The target was a PaaA-like N-terminal domain-containing protein from Rhizobium.

Target sequence: MHYFKPSLKRSHQVFVAGDGSIWIGKDSGKSKKIIQSPPPWVTGLVSKLDGEHTIPRILSELKSERYDLTKCDVQDFVSALAGCGLIEES

Starting nanobody, numbered sequentially along the chain: QVQLQESGGGLVQAGGSLRLSCVASGRISSNPENVWFRQAPGKERKFVAAIQRGNIHYAESVKGRFTISRDNAKNTVHLQMNSLKPEDTAVYYCHSFSWSDLDTYWGKGTQVTVSS

The predicted pose of the binder on its target:
């Protein structure tokens, strides 16, 4: 699956807890996914899934933040989120 | 269904070395991600080092002193800790994150105490 400018679904909010956990849920308060205390590059990656970044730009920005991920790493993560129903279709 | 077991902690003098190991068992994904965290008394749990395939990342406070590595045949992750300082004193936790199902797993922790 190839994404041009991947985006989390607009119906979902992202919250980063004090322990680094990422909570993704709908505005109505229903939780959808909790990623417990992931590595710091996961938080950085999630923050760029806004429909405004291409995958090459996501990689470039993460590398400037000292996270040396590959294109495949980003594609795999976006595909996993899509498998959970969290990525906008387009 | 992943179980993580840390070992290798203990008491060591400043400047010394310890090697931590984390053995994974159960259903291991084909592309595991492993992270070491540490928690000092009265402080929040903090990131130390992570490894995923060839991607390796360190917290700035440990860069150049700690080395993370993975033995895929044994499903074991190591953290070689050199030039230890009293501020490295903490419980060290092994953490695994599966990108394919977004599941996370934690070990029980192993105590590292660095005396001056």
């Amino acid at each position: 699956m190839h994404y041009f400018k991947p985006s989390l679904k607009r119906s979902h909010q992202v919250f980063v807890a004090g322990d680094g956990s990422i909570w993704i849920g709908k505005d109505s308060g229903k939780s959808k996914k909790i990623i417990q205390s992931p590595p710091p590059w996961v938080t950085g990656l999630v923050s760029k899934l806004d429909g405004e970044h291409t995958i090459p730009r996501i990689l470039s920005e993460l590398k400037s933040e000292r996270y040396d991920l590959t294109k495949c790493d980003v594609q795999d993560f976006v595909s996993a989120l899509a498998g959970c129903g969290l990525i906008e279709e387009s | 269904q992943v179980q993580l077991q840390e070992s290798g902690g203990g008491l060591v003098q400043a400047g010394g070395s310890l090697r931590l190991s984390c053995v994974a068992s159960g259903r291991i994904s084909s592309n595991p991600e492993n992270v070491w965290f540490r928690q000092a008394p009265g402080k929040e749990r903090k990131f130390v080092a992570a490894i995923q395939r060839g991607n390796i990342h360190y917290a700035e406070s440990v860069k150049g002193r700690f080395t993370i590595s993975r033995d895929n045949a044994k499903n074991t992750v190591h953290l070689q800790m050199n030039s230890l300082k009293p501020e490295d004193t903490a419980v060290y936790y092994c953490h695994s994150f599966s990108w394919s199902d977004l599941d996370t797993y934690w070990g029980k922790g192993t105590q590292v105490t660095v005396s001056s």

Every structure and binding outcome here is a computed prediction, with no laboratory measurement behind it.

## Mutant 1

We begin in the binder's CDR2 with N55->I. The asparagine only grazed target D68 and L69. Predicted affinity was lower, and the complex could not be modelled reliably. Such faint contacts leave the loss unexplained.

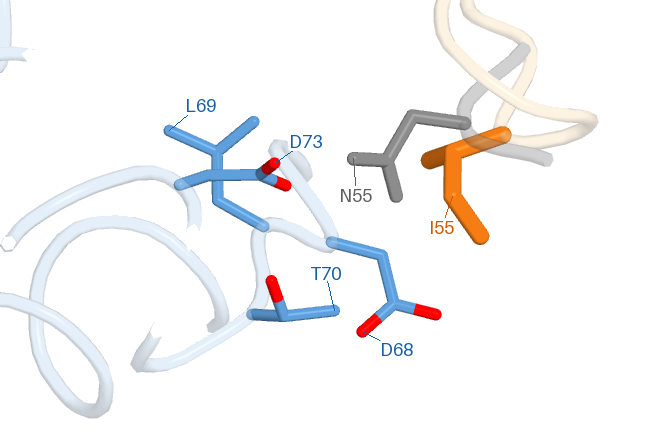
N55->I overlaid on the earlier pose near target D68 and L69, with the old side chain gray, the new one orange and target residues blue. Each close-up shows one of several predicted models, with close polar atoms joined by dashes; the text goes by what most predictions agree on, which may be fewer bonds.

## Mutant 2

Three CDR2 substitutions came together: A50->R, Q52->V and R53->N. A50 had rested against target W41, Q52 had brushed W41 and D73, and R53 had formed a salt bridge with D73. The predicted effect was negative, with no trustworthy pose. Crowding at W41 or the missing charge could have contributed, but we cannot separate them.

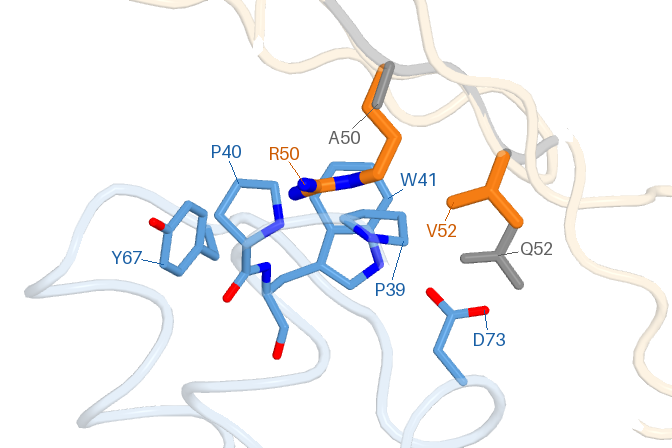
A50->R and Q52->V overlaid on the earlier pose near target W41 and D73.

## Mutant 3

H57->T replaced a CDR2 histidine that lay against target Y67. Predicted affinity fell, and the binder's placement became uncertain. Perhaps threonine was too short to replace the ring's contact.

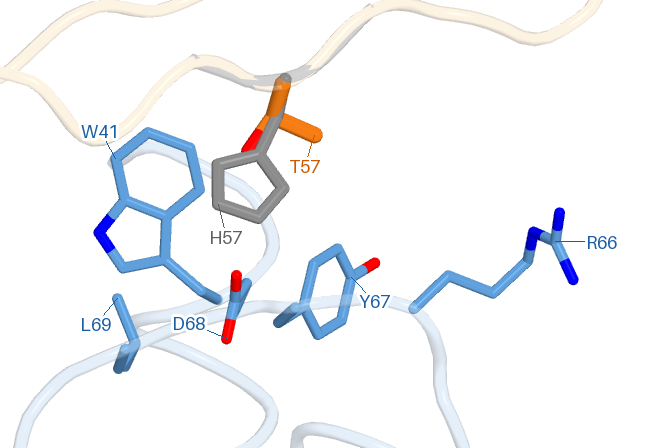
H57->T overlaid on the earlier pose near target Y67.

## Mutant 4

Now to CDR3, where T104->E changed a residue touching target Q36. Predicted affinity stayed about level. The glutamate contacted target I35 and Q36 and hydrogen-bonded to the backbone of Q36 and S37. However, binder V35, A50 and W99 lost contact with target P39, W41 and L45, respectively, so gains and losses may have cancelled.

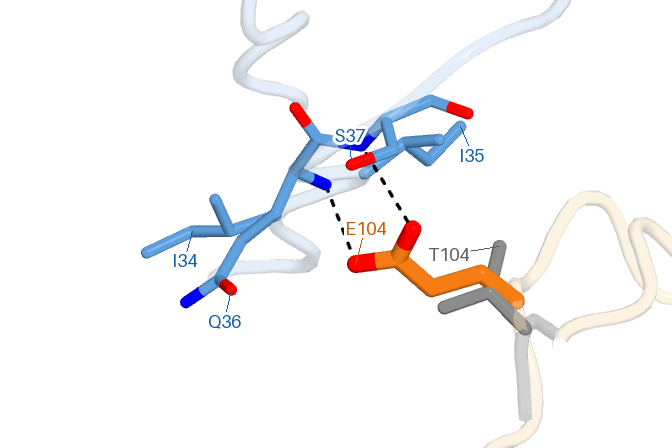
T104->E beside target I35, Q36 and S37.

## Mutant 5

D101->T altered a CDR3 residue whose backbone hydrogen-bonded to target K33. The predicted effect was neutral, and the starting design remained the incumbent. Threonine kept that bond, which required no particular side chain.

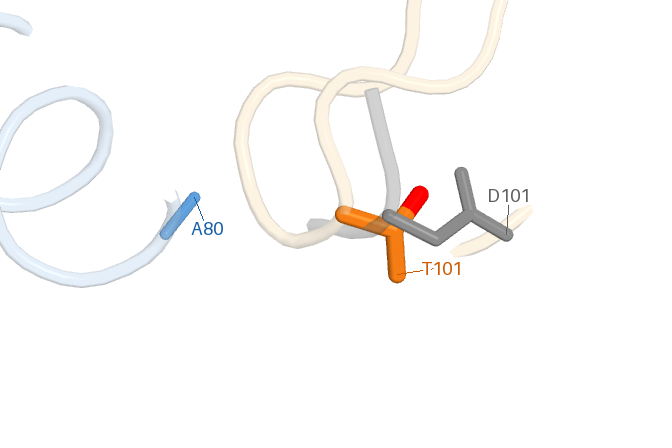
D101->T near target A80.

## Mutant 6

This mutant combined H57->V in CDR2 with S100->R and T104->W in CDR3. The original residues had met target Y67, A80 (only just) and Q36, respectively. Predicted affinity was lower, and no dependable pose emerged. Losing the histidine ring again was one possible cause, though none was isolated.

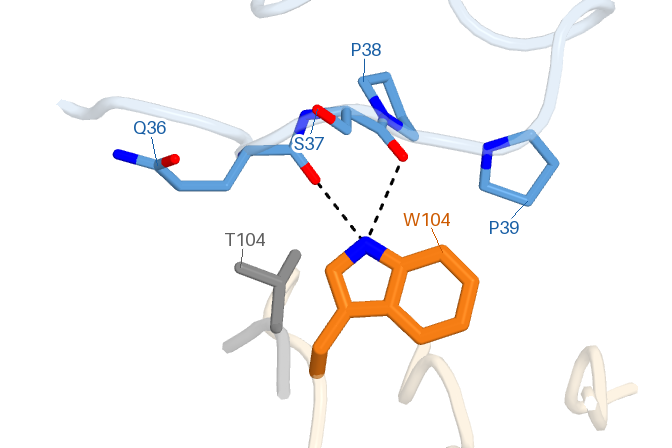
T104->W beside target Q36, S37, P38 and P39.

## Mutant 7

Consider L102->R. This CDR3 leucine nestled against target K33, F77, A80 and L81, and its backbone hydrogen-bonded to that lysine. The predicted effect was negative, leaving the pose unresolved. A positive charge probably suited neither the hydrophobic patch nor the neighbouring lysine.

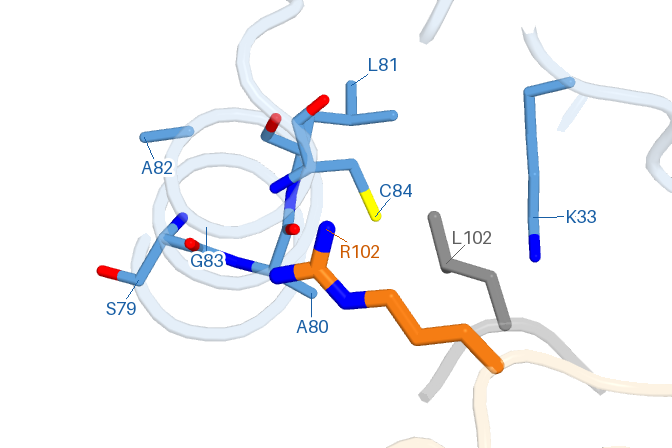
L102->R overlaid on the earlier pose near target K33, A80 and L81.

## Mutant 8

Here E33->R in CDR1 accompanied W99->M and T104->G in CDR3. E33 had touched target P39 and W41, hydrogen-bonding to the latter. W99 had covered target W41, V42, L45 and F77, while T104 had met Q36.

Predicted affinity was higher, and this mutant became the incumbent. The pose shifted. Binder R33 formed a salt bridge with target D73, which binder R53 gave up, and hydrogen-bonded to the backbone of target D68. M99 contacted target W41, D73, D76 and F77, and G104 made a backbone-to-backbone hydrogen bond with Q36. Binder F37, H95 and F97 gained contacts with target P40, P39 and P38, respectively, while binder V35 and A50 lost theirs. Charge pairing plausibly helped, but this comparison could not apportion credit.

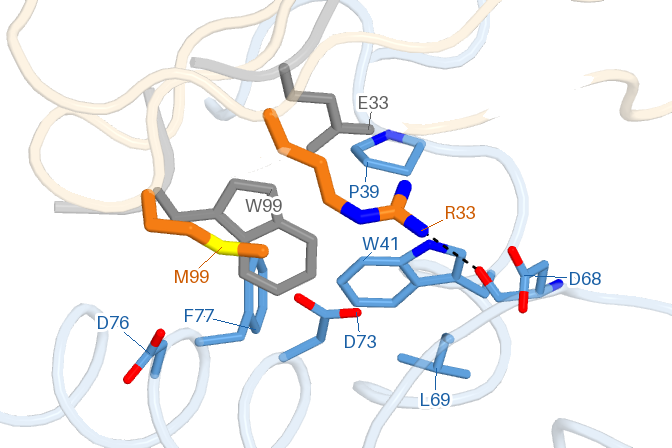
W99->M and E33->R among target W41, D68, D73 and F77.

## Mutant 9

F97->I changed a CDR3 ring that sat against target I35, P38, P39 and F77. Predicted affinity dropped sharply, with no reliable pose. Isoleucine kept the hydrophobicity, suggesting that size or flatness also mattered.

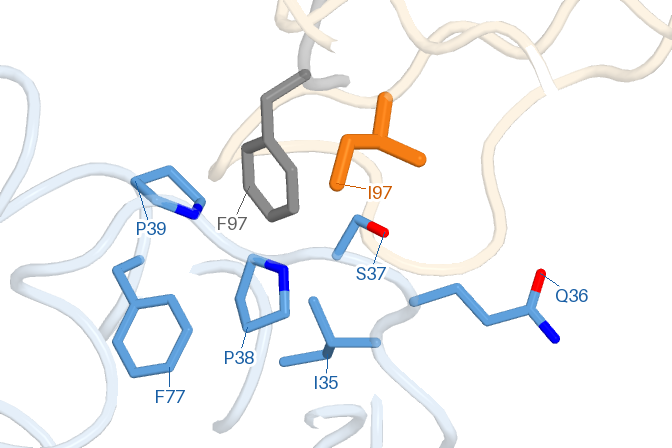
F97->I beside target I35, P38, P39 and F77.

## Mutant 10

Next came H57->N, F97->L and L102->S together. In the incumbent, H57 touched target D68 and T70, F97 occupied the patch just described, and L102 contacted target K33, I35, F77, A80 and L81. The predicted effect was strongly negative, and the binder could not be placed with confidence. Shrinking two hydrophobic side chains was a likely cause, although the individual effects remained unknown.

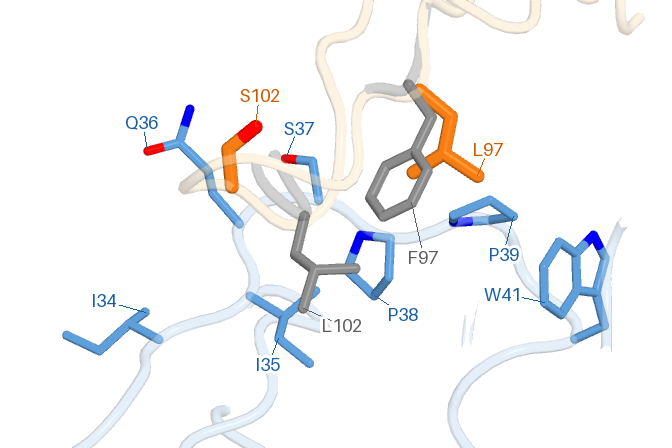
L102->S and F97->L overlaid on the earlier pose near target I35, P38 and P39.

## Mutant 11

R33->L replaced the CDR1 arginine that paired with target D73 and bonded to the D68 backbone. Predicted affinity was much lower, and no convincing complex formed in the model. Leucine's side chain could supply neither polar interaction, which probably explained the loss.

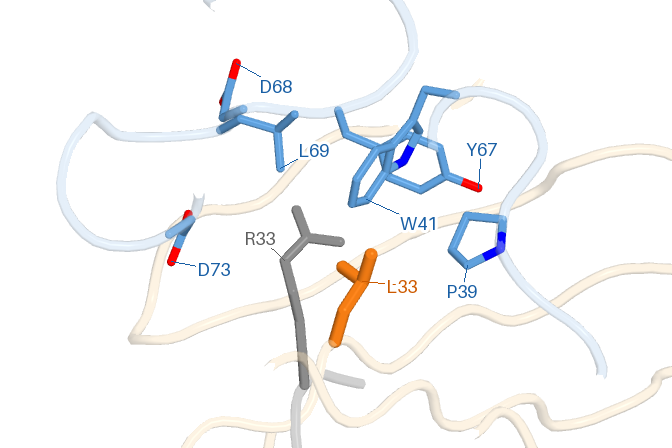
R33->L near target D68 and D73.

## Mutant 12

R33->E returned that same arginine, partner to target D68 and D73, to its starting identity. The predicted effect was negative. The pose shifted, with glutamate resting on target P39 and W41. Binder R53 and D103 made salt bridges with target D73 and K33, respectively, but binder F37 and H95 lost contacts. This reversal showed that arginine itself mattered to the incumbent's predicted affinity, presumably by complementing the acidic surface.

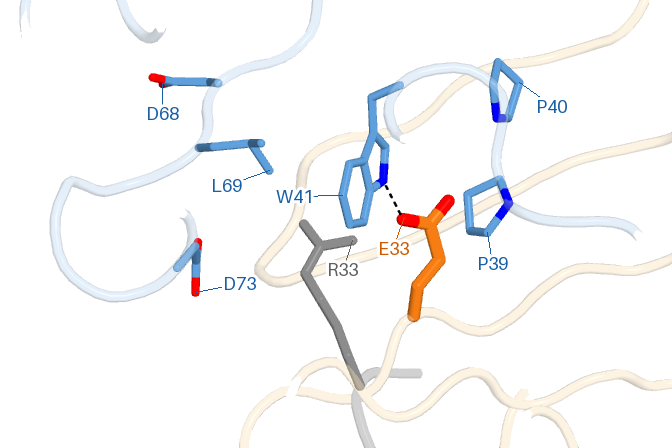
R33->E among target P39, W41, D68 and D73.

## Mutant 13

F97->N put a polar amide where the ring had met target I35, P38, P39 and F77. Predicted affinity fell steeply, and the pose was indeterminate. Asparagine was probably too small and polar for those nonpolar neighbours.

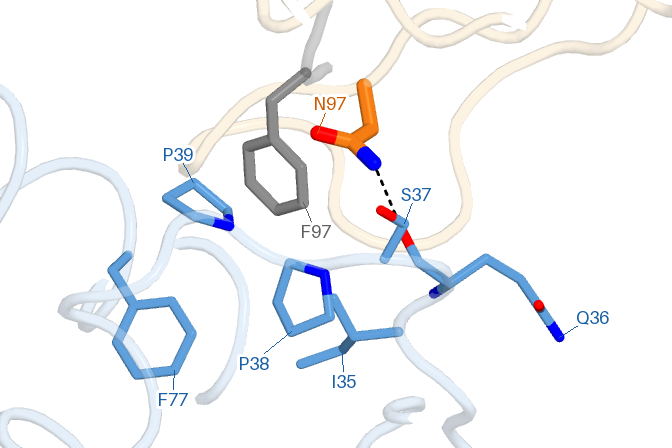
F97->N beside target I35, P38, P39 and F77.

## Mutant 14

With D101->Y, we revisited the residue bonded through its backbone to target K33. Predicted affinity was essentially unchanged, and the incumbent stayed. The bond persisted, and the ring apparently found nothing to contact.

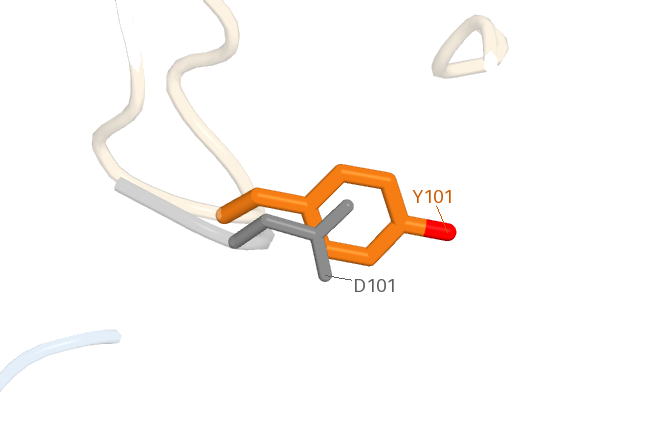
D101->Y, with no target residue close enough to draw.

## Mutant 15

F97->A trimmed the ring facing target I35, P38, P39 and F77 to a methyl group. The predicted effect was heavily negative, without a credible pose. Like the other replacements, alanine presumably could not cover this broad patch.

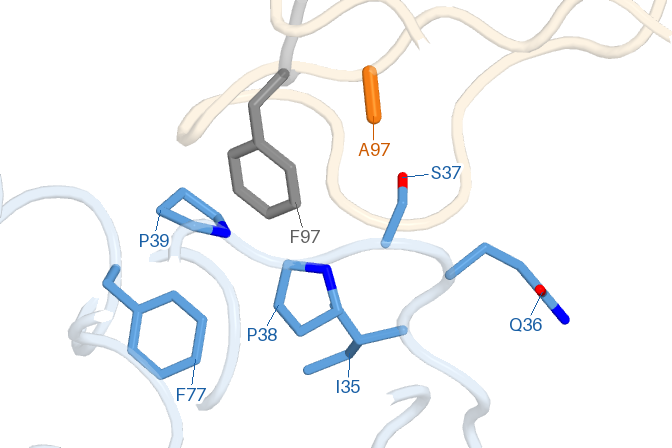
F97->A beside target I35, P38, P39 and F77.

## Mutant 16

M99->F exchanged the CDR3 methionine touching target W41, D73, D76 and F77. Predicted affinity rose, giving us a new incumbent. Phenylalanine contacted only D76 and F77 in this model, so broader contact was not the explanation. A rigid ring may simply have fitted better beside F77.

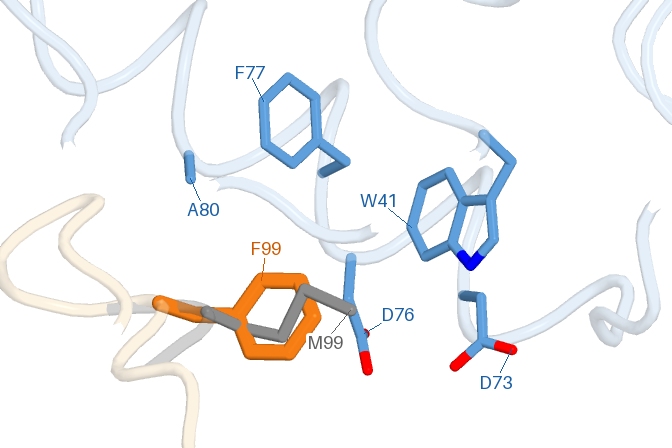
M99->F among target W41, D73, D76 and F77.

## Mutant 17

D101->T returned on the current incumbent, where the aspartate's backbone still bonded to target K33. The predicted effect was positive, and the substitution was carried forward. That bond was unchanged, so the contacts did not reveal why a previously neutral substitution helped in this background.

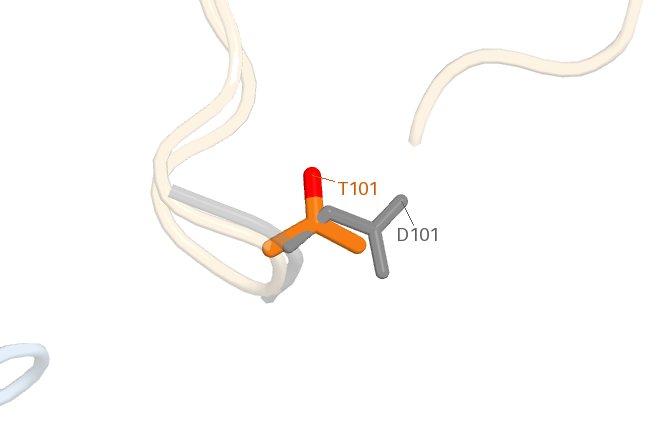
D101->T, with no target residue near enough to show.

## Mutant 18

Back in CDR2, Q52->Y replaced a glutamine that scarcely reached target D73 and D76. Predicted affinity was much higher, making this the incumbent. Tyrosine lay against target C72 and D76 and hydrogen-bonded to D76, while binder R53 also gained contact with C72. The longer, hydroxyl-tipped side chain probably closed a gap along this helix.

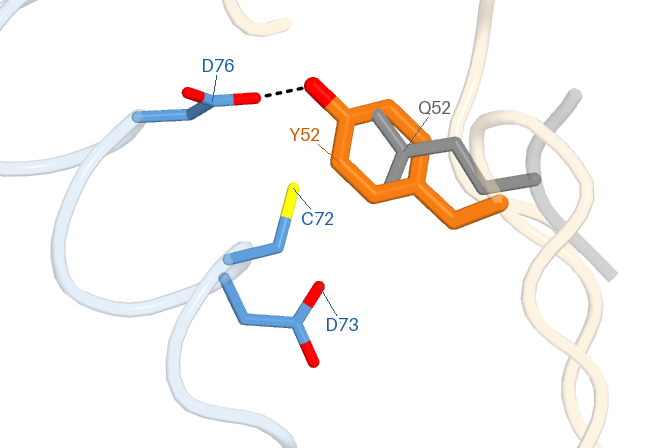
Q52->Y beside target C72, D73 and D76.

## Mutant 19

F99->N changed the CDR3 ring, which by now contacted target W41, D76 and F77. The predicted effect was strongly negative. Asparagine retained only D76, suggesting that this position needed a large hydrophobic side chain to reach the two aromatics.

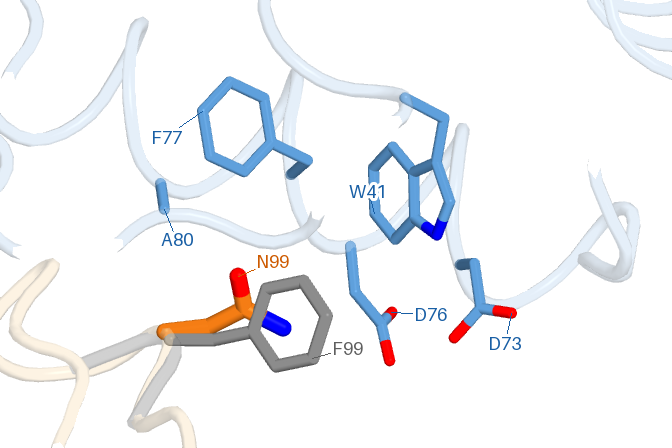
F99->N among target W41, D76 and F77.

## What the target wants

The best design was mutant 18, carrying E33->R, Q52->Y, W99->F, D101->T and T104->G. Its interface was confidently modelled, and its predicted affinity was far higher than at the start.

Final sequence: QVQLQESGGGLVQAGGSLRLSCVASGRISSNPRNVWFRQAPGKERKFVAAIYRGNIHYAESVKGRFTISRDNAKNTVHLQMNSLKPEDTAVYYCHSFSFSTLDGYWGKGTQVTVSS

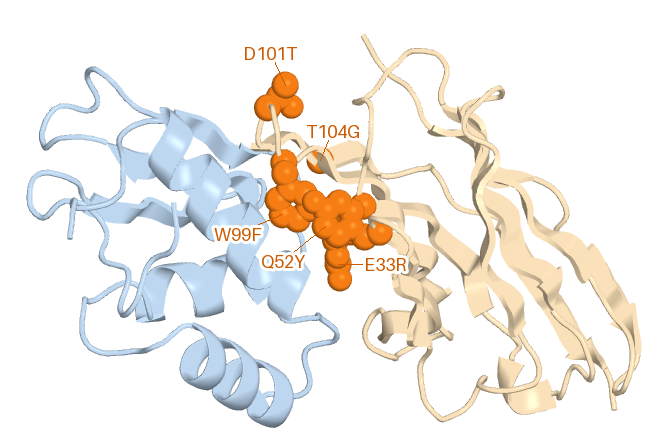
The final complex, with the target pale blue, the binder pale orange and side chains differing from the start as orange spheres.

So what should we take away? The predictions favored a hydrophobic CDR3 core: binder F97 against target I35, P38, P39 and F77, binder F99 against target W41 and F77, and binder L102 against target I35, F77 and A80.

Along the target's acidic surface, they favored positive charges and hydrogen-bond donors. Binder R33 paired with target D73, while binder Y52 and R53 engaged target C72 and D76. Binder positions 101 and 104 bonded through their backbones to target K33 and Q36 and appeared more tolerant, ending as threonine and glycine.

The predictions disfavored smaller side chains at binder position 97, asparagine at 99, arginine at 102, and leucine or glutamate in place of R33. In the starting background, they also argued against N55->I and H57->T. Above all, they favored keeping the hydrophobic core intact while matching the aspartates beside it.